Changes to a minibinder against a sigma-70 region 4 protein

The target is an RNA polymerase sigma-70 region 4 domain-containing protein from Acidimicrobiia.

Target sequence: MTAIDDPTARLVQALSDLEAAAQANVQRTRELQRRARALSRSLQAGKNIVDLVTSEEPPRMVELVTSNMAALETTGAEFRAAEALALRAEGLTIEAIADLFGVTRQRISALLKQKAAEPS

Starting binder: MEKEIEEIAEELKQAPNMSEDEFFELFDRVVKLYKKAIEEGDSESFKTLLKLLIMFNELYMKFFLIH

Folding the sequences together gives this model.
């Protein structure tokens, strides 16, 4: 049985991925804030915004944010799906899971149909 | 651009009441405006949009990530 076929194993993997994404999020956010403060100082010194932004080294500030949001969305969606499946395997009804998550039954049904995320 | 930024900022106060889809639609609008502000050299809008982008990250973690 592979990890994606075992609800508990899938949930443990989803938690690990979520923790890694959260840690990376903190690091990217700290770097973004550092760059934003430096940019603010350059603008106050009279430097041109187009020149500053077009000279940005990758990853650009906007990419730090979009990468954070994409990683959180992906790992969060997998975690919620894995959690819902684990609870379903423990015998909870869709309605009980919906109540626990604070969402509709339709949303839980969608989560239960969501296939495990592929590693990239 | 300033009025659209103000409208988005106001909508964002309702983040805990948004669906995840609504939240990401709003985020995508801000990313597009951010890029437009750079292309137009609008430094005041740029500063505001950058603050909003950072807020989206914080709000997602607070209200959407787990449940």
């Amino acid at each position: 049985m592979t990890a994606i076929d075992d609800p508990t194993a899938r949930l443990v993997q989803a938690l690990s991925d979520l923790e890694a994404a959260a840690q990376a999020n903190v690091q990217r956010t700290r770097e973004l804030q550092r760059r934003a403060r430096a940019l603010s100082r350059s603008l106050q010194a009279g430097k041109n915004i187009v020149d500053l932004v077009t000279s940005e080294e990758p990853p650009r500030m906007v990419e730090l944010v979009t990468s954070n949001m994409a990683a959180l969305e992906t790992t969060g969606a997998e975690f919620r799906a894995a959690e819902a499946l684990a609870l379903r395997a423990e015998g909870l009804t869709i309605e009980a899971i919906a109540d626990l998550f604070g969402v509709t039954r339709q949303r839980i049904s969608a989560l239960l149909k969501q296939k495990a995320a592929e590693p990239s | 651009m300033e009025k659209e930024i103000e409208e988005i900022a106001e909508e964002l106060k309702q983040a805990p009441n948004m669906s995840e889809d609504e939240f990401f639609e709003l985020f995508d609008r801000v990313v597009k405006l951010y890029k437009k502000a750079i292309e137009e050299g609008d430094s005041e809008s740029f500063k505001t949009l950058l603050k909003l982008l950072i807020m989206f990250n914080e709000l997602y973690m607070k209200f959407f990530l787990i449940h």

All structures and outcomes here are computed rather than measured, with each effect judged by comparing predicted interfaces.

Variant 1. Q: Taking the starting binder as the reference, what does Y60->G in its third helix do? A: Predicted binding stays about the same, and the reference is kept. The tyrosine rests against target M69, L72 and E73, while glycine only grazes the first two. Contacts shift elsewhere, including a new salt bridge from binder D21 to target R107, which may offset the missing ring.

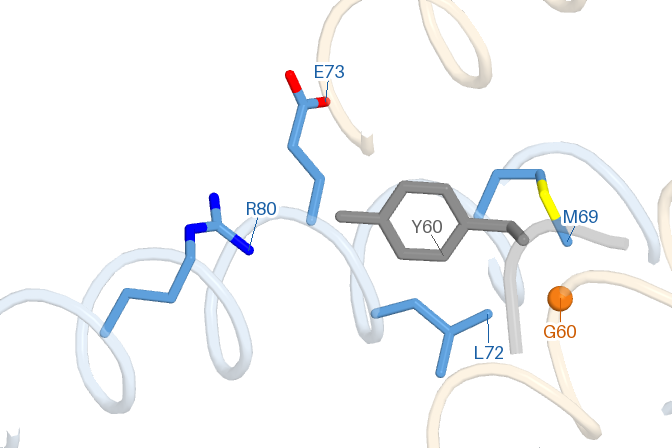
Y60->G beside target M69, L72, E73 and R80, with the old side chain gray, the new one orange and target residues blue. Throughout, dashed lines are the polar contacts of just the one model drawn; a bond that most other predictions lack is treated as absent in the text.

Variant 2. Q: What about F56->Y, a turn earlier in that helix? A: It is predicted to bind worse. The phenylalanine just brushes target M69, and the tyrosine variant cannot be placed reliably. The added hydroxyl may be unwelcome in nonpolar surroundings.

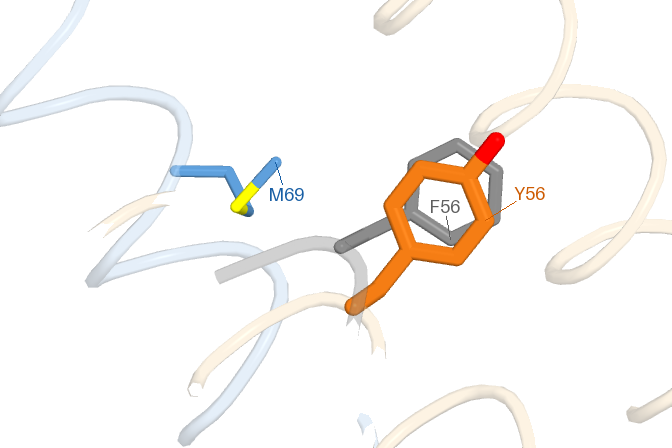
F56->Y beside target M69.

Variant 3. Q: What happens when F56->Y is combined with Y60->F? A: The pair comes out far behind in the prediction. Both original rings lie by target M69, but the variant has no trustworthy placement. The drop exceeds that of F56->Y alone, hinting that phenylalanine at 60 adds a cost in this pairing, although glycine there is tolerated alone.

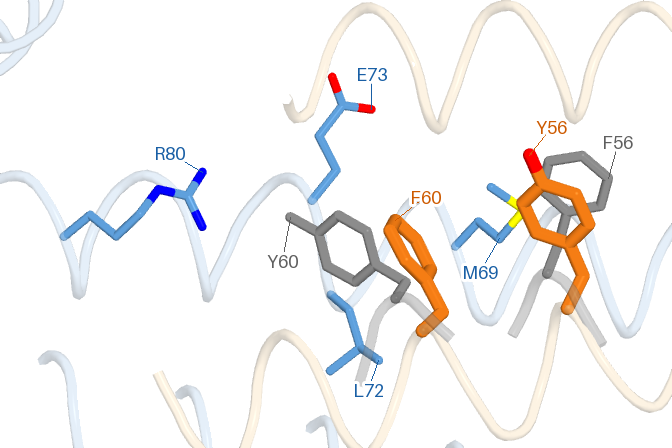
F56->Y and Y60->F with target M69, L72, E73 and R80.

Variant 4. Q: How does E20->W, in the binder's second helix, fare? A: The modelled interaction gets much weaker. The glutamate forms a salt bridge with target R80, despite lying near the like charge of target E73. Tryptophan is bulky and cannot pair charges, a plausible cause, though the model leaves its position uncertain.

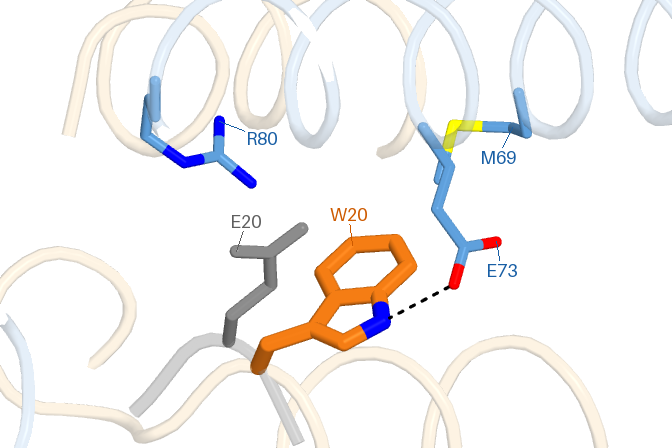
E20->W near target M69, E73 and R80.

Variant 5. Q: What follows from L53->G, in the middle of the binder's third helix? A: This variant is predicted to bind far better and becomes the reference. Leucine presses against target V65, which glycine hardly reaches. Binder F46 gains contact with target M61 and V62, and binder E20 adds a salt bridge to target R107, while binder L50 loses target A36 and binder N57 its hydrogen bond to target T29. Removing bulk may let the helices settle into a better fit.

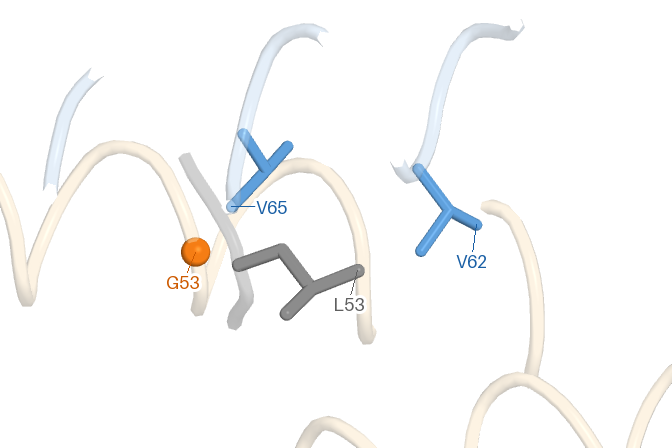
L53->G opposite target V62 and V65.

Variant 6. Q: And I54->M, at the next binder position? A: It comes out ahead in the prediction and is carried forward. Both side chains lie against target L32, so the contacts alone do not explain the gain. Flexible, unbranched methionine may fit that leucine better, and it generally suits a helix.

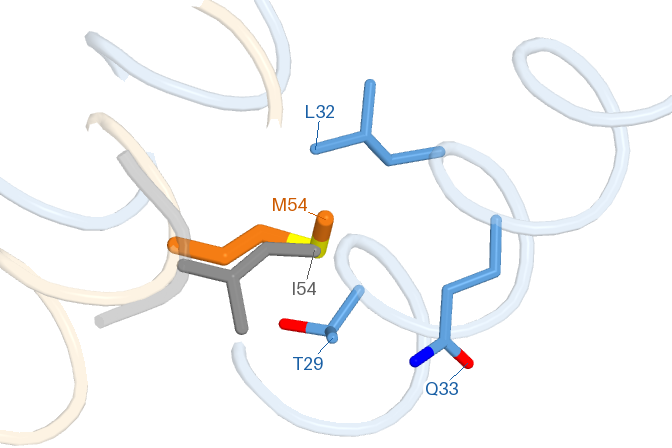
I54->M with target T29, L32 and Q33.

Variant 7. Q: What does D28->Y do in the binder's second helix? A: By the model, binding becomes far less likely. The aspartate has no lasting contact with the target, and the variant's placement is unreliable, so the contacts offer no explanation.

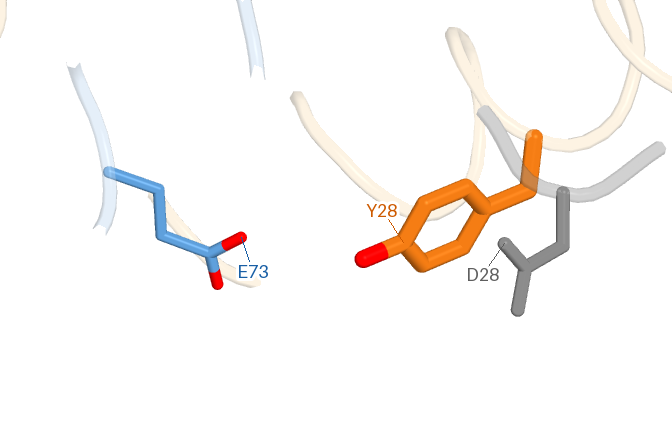
D28->Y shown with target E73.

Variant 8. Q: How does the binder's third helix take N57->S? A: The modelled interaction weakens. Asparagine makes a hydrogen bond to target N25, whereas serine only skims target N25, N68, M69 and L72. Serine is still polar but is probably too short to keep that bond.

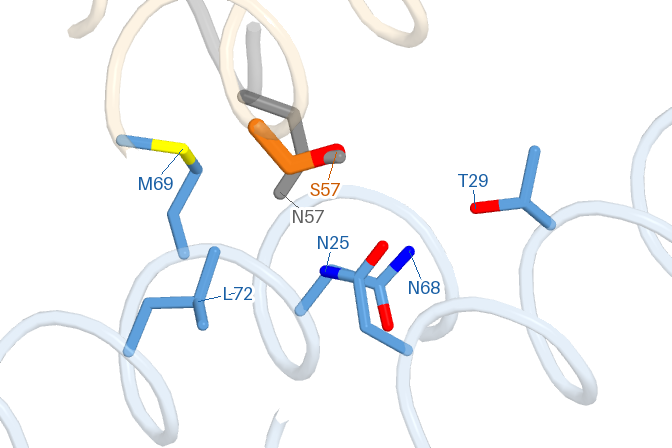
N57->S among target N25, T29, N68, M69 and L72.

Variant 9. Q: What comes of F27->I in the binder's second helix? A: It falls far behind the reference in the prediction. The phenylalanine lies across target V65, T66 and M69, and with isoleucine the model finds no dependable arrangement. A smaller, branched side chain presumably cannot cover this patch as a flat ring does.

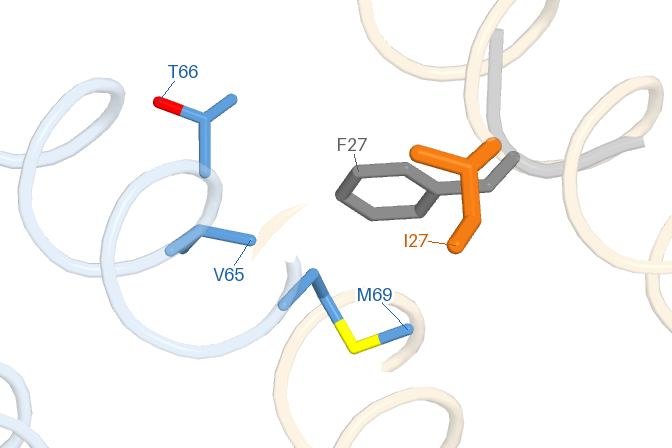
F27->I laid onto the earlier design's pose, with target V65, T66 and M69.

Variant 10. Q: What does F56->Y do now that the binder carries G53 and M54? A: It is predicted to bind far worse. In this reference the phenylalanine sits firmly against target M69, and tyrosine again leaves the placement uncertain. The closer contact may leave even less room for a hydroxyl.

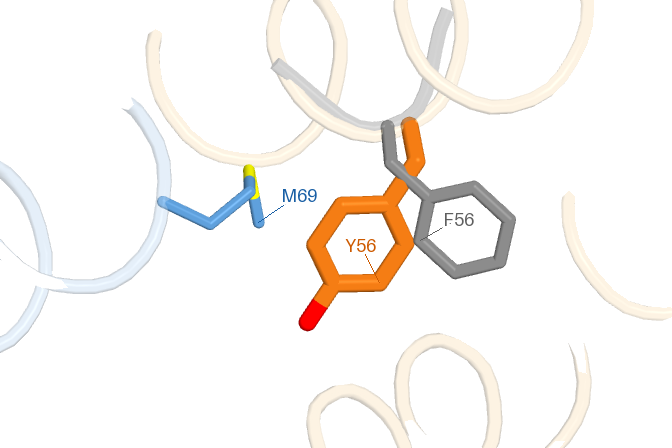
F56->Y laid onto the earlier design's pose, beside target M69.

Variant 11. Q: What about D42->T, in the loop before the binder's third helix? A: The variant is far less likely to bind, by the model. Either residue makes only glancing contact with target I49, so the interface does not account for this. Aspartate may help shape the start of the helix.

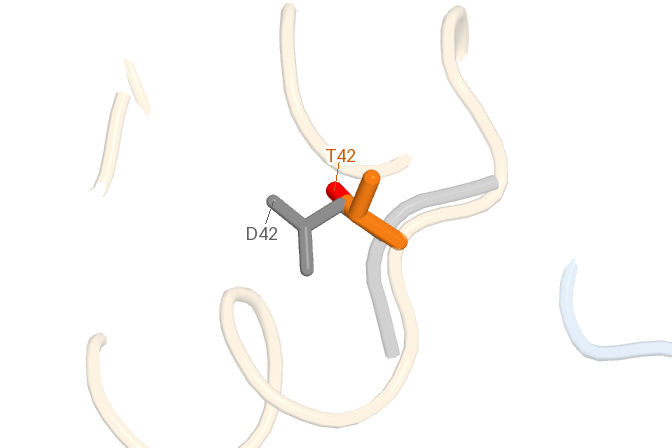
D42->T, with no target residue close enough to be drawn.

Variant 12. Q: How does K47->S, early in the binder's third helix, compare? A: It comes out behind in the prediction. Lysine leans on target L43, probably through the hydrocarbon part of its side chain, and the short serine nearly loses that contact.

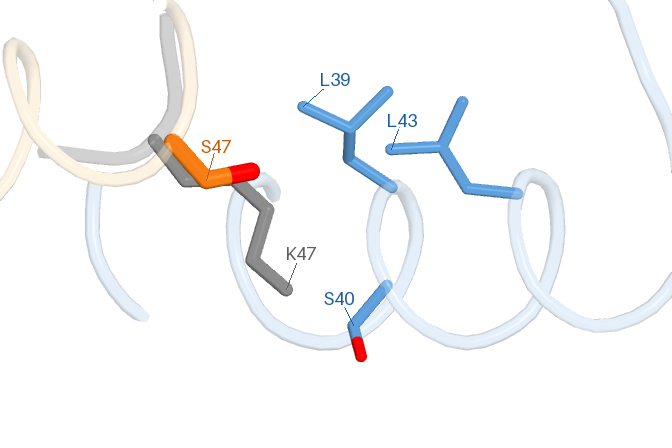
K47->S facing target L39, S40 and L43.

Variant 13. Q: What if the binder takes K47->M together with A9->I? A: The modelled interaction gets stronger, and this becomes the reference. Methionine keeps the contact with target L43 and adds target A36 and L39, although binder F46 loses target M61. Position 9, in the binder's first helix, has no steady target contact before or after. A long nonpolar side chain plausibly suits the patch opposite 47, but neither change is tested alone.

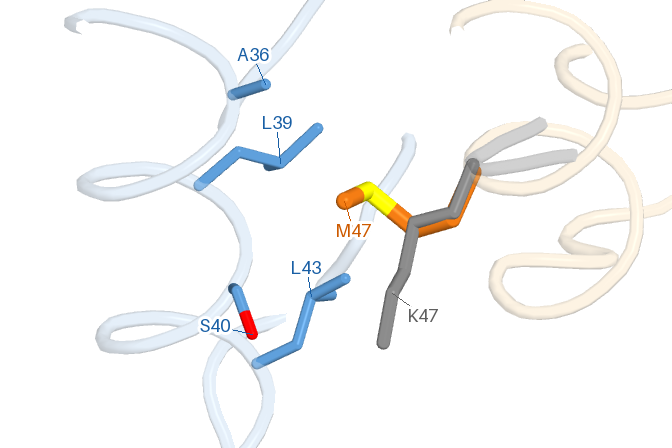
K47->M with target A36, L39, S40 and L43.

Variant 14. Q: Back on the binder's second helix, what does F27->Y do? A: Predicted binding is much worse. The ring still meets target V65 and M69, but its packing against target T66 gives way to a hydrogen bond. Burying a hydroxyl may cost more than that bond returns.

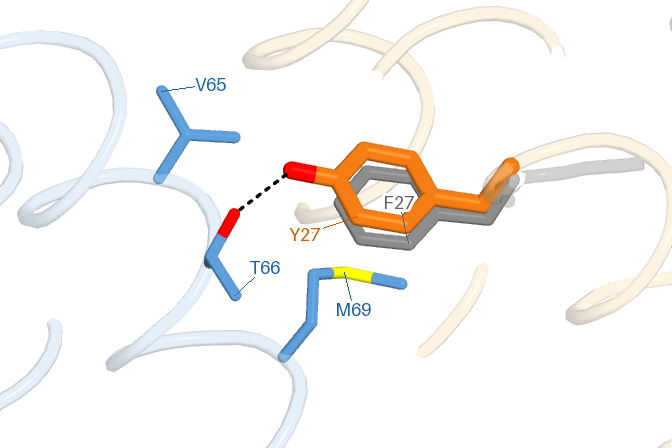
F27->Y against target V65, T66 and M69.

Variant 15. Q: How do the binder changes F24->Y and Y60->L fare together? A: By the model, they make binding less likely. Tyrosine at 24 keeps the contacts with target M69 and E73 and adds hydrogen bonds to their backbone. Leucine at 60 retains target M69 and L72 but loses E73. Either change could be responsible, and the earlier tolerance of glycine at 60 cautions against blaming the lost contact.

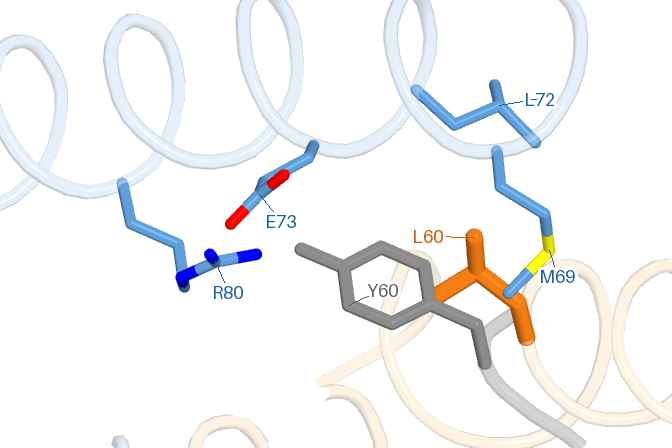
Y60->L near target M69, L72, E73 and R80.

Variant 16. Q: What is the effect of M61->R, late in the binder's third helix? A: The variant is predicted to bind worse. Both side chains contact target L72, and binder N57 gains target M69. With no contact lost, the cost may come from placing a charge against a leucine.

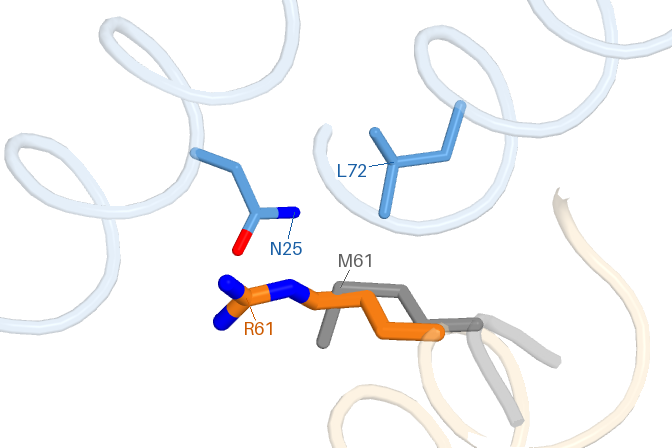
Binder M61->R with target N25 and L72.

Variant 17. Q: What happens with F24->P in the binder's second helix and L65->M in its tail? A: The modelled interaction becomes far weaker. Proline keeps target E73 but loses M69, as does binder F56 in the case of M69. Methionine still contacts target L18 and L72, but the backbone hydrogen bond to target R80 disappears. Proline may also distort the helix, though the two changes cannot be separated.

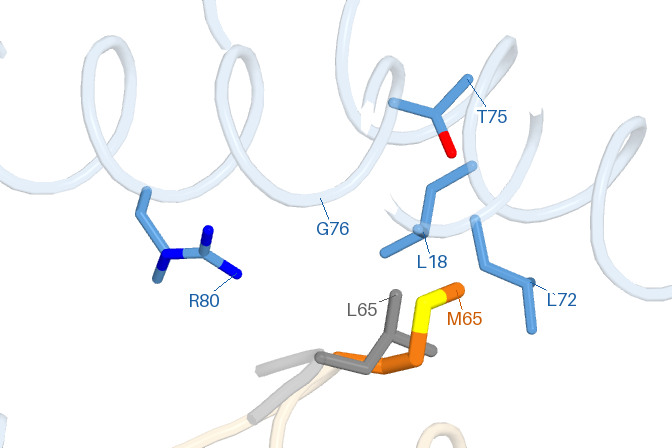
L65->M among target L18, L72, T75, G76 and R80.

The best design is variant 13, which carries A9->I, K47->M, L53->G and I54->M and is predicted to bind far better than the start.

Final binder: MEKEIEEIIEELKQAPNMSEDEFFELFDRVVKLYKKAIEEGDSESFMTLLKLGMMFNELYMKFFLIH

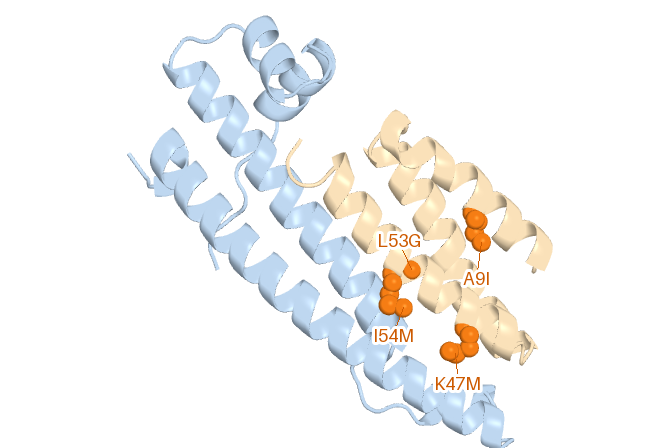
The whole final complex, with the target pale blue, the binder pale orange and side chains that differ from the start as orange spheres.

The predictions favor a binder that covers this target's helices with well-fitted nonpolar side chains. Binder F23, F24, F27, F56 and Y60 gather around target M69, with phenylalanine preferred at 27 and 56, while the ring at 60 appears dispensable in the starting design. Glycine does much better than leucine at binder 53, opposite target V65. Methionine is favored at binder 54 against target L32, at binder 61 against target L72, and probably at binder 47 against target A36, L39 and L43.

Among polar residues, the predictions favor keeping binder E20 for target R80 and R107, and binder N57 for target N25. They also favor binder D28 and D42, for reasons the contacts do not reveal. They weigh against hydroxyls on the binder's rings at 27 and 56, serine at 47 or 57, arginine at 61 and possibly proline at 24.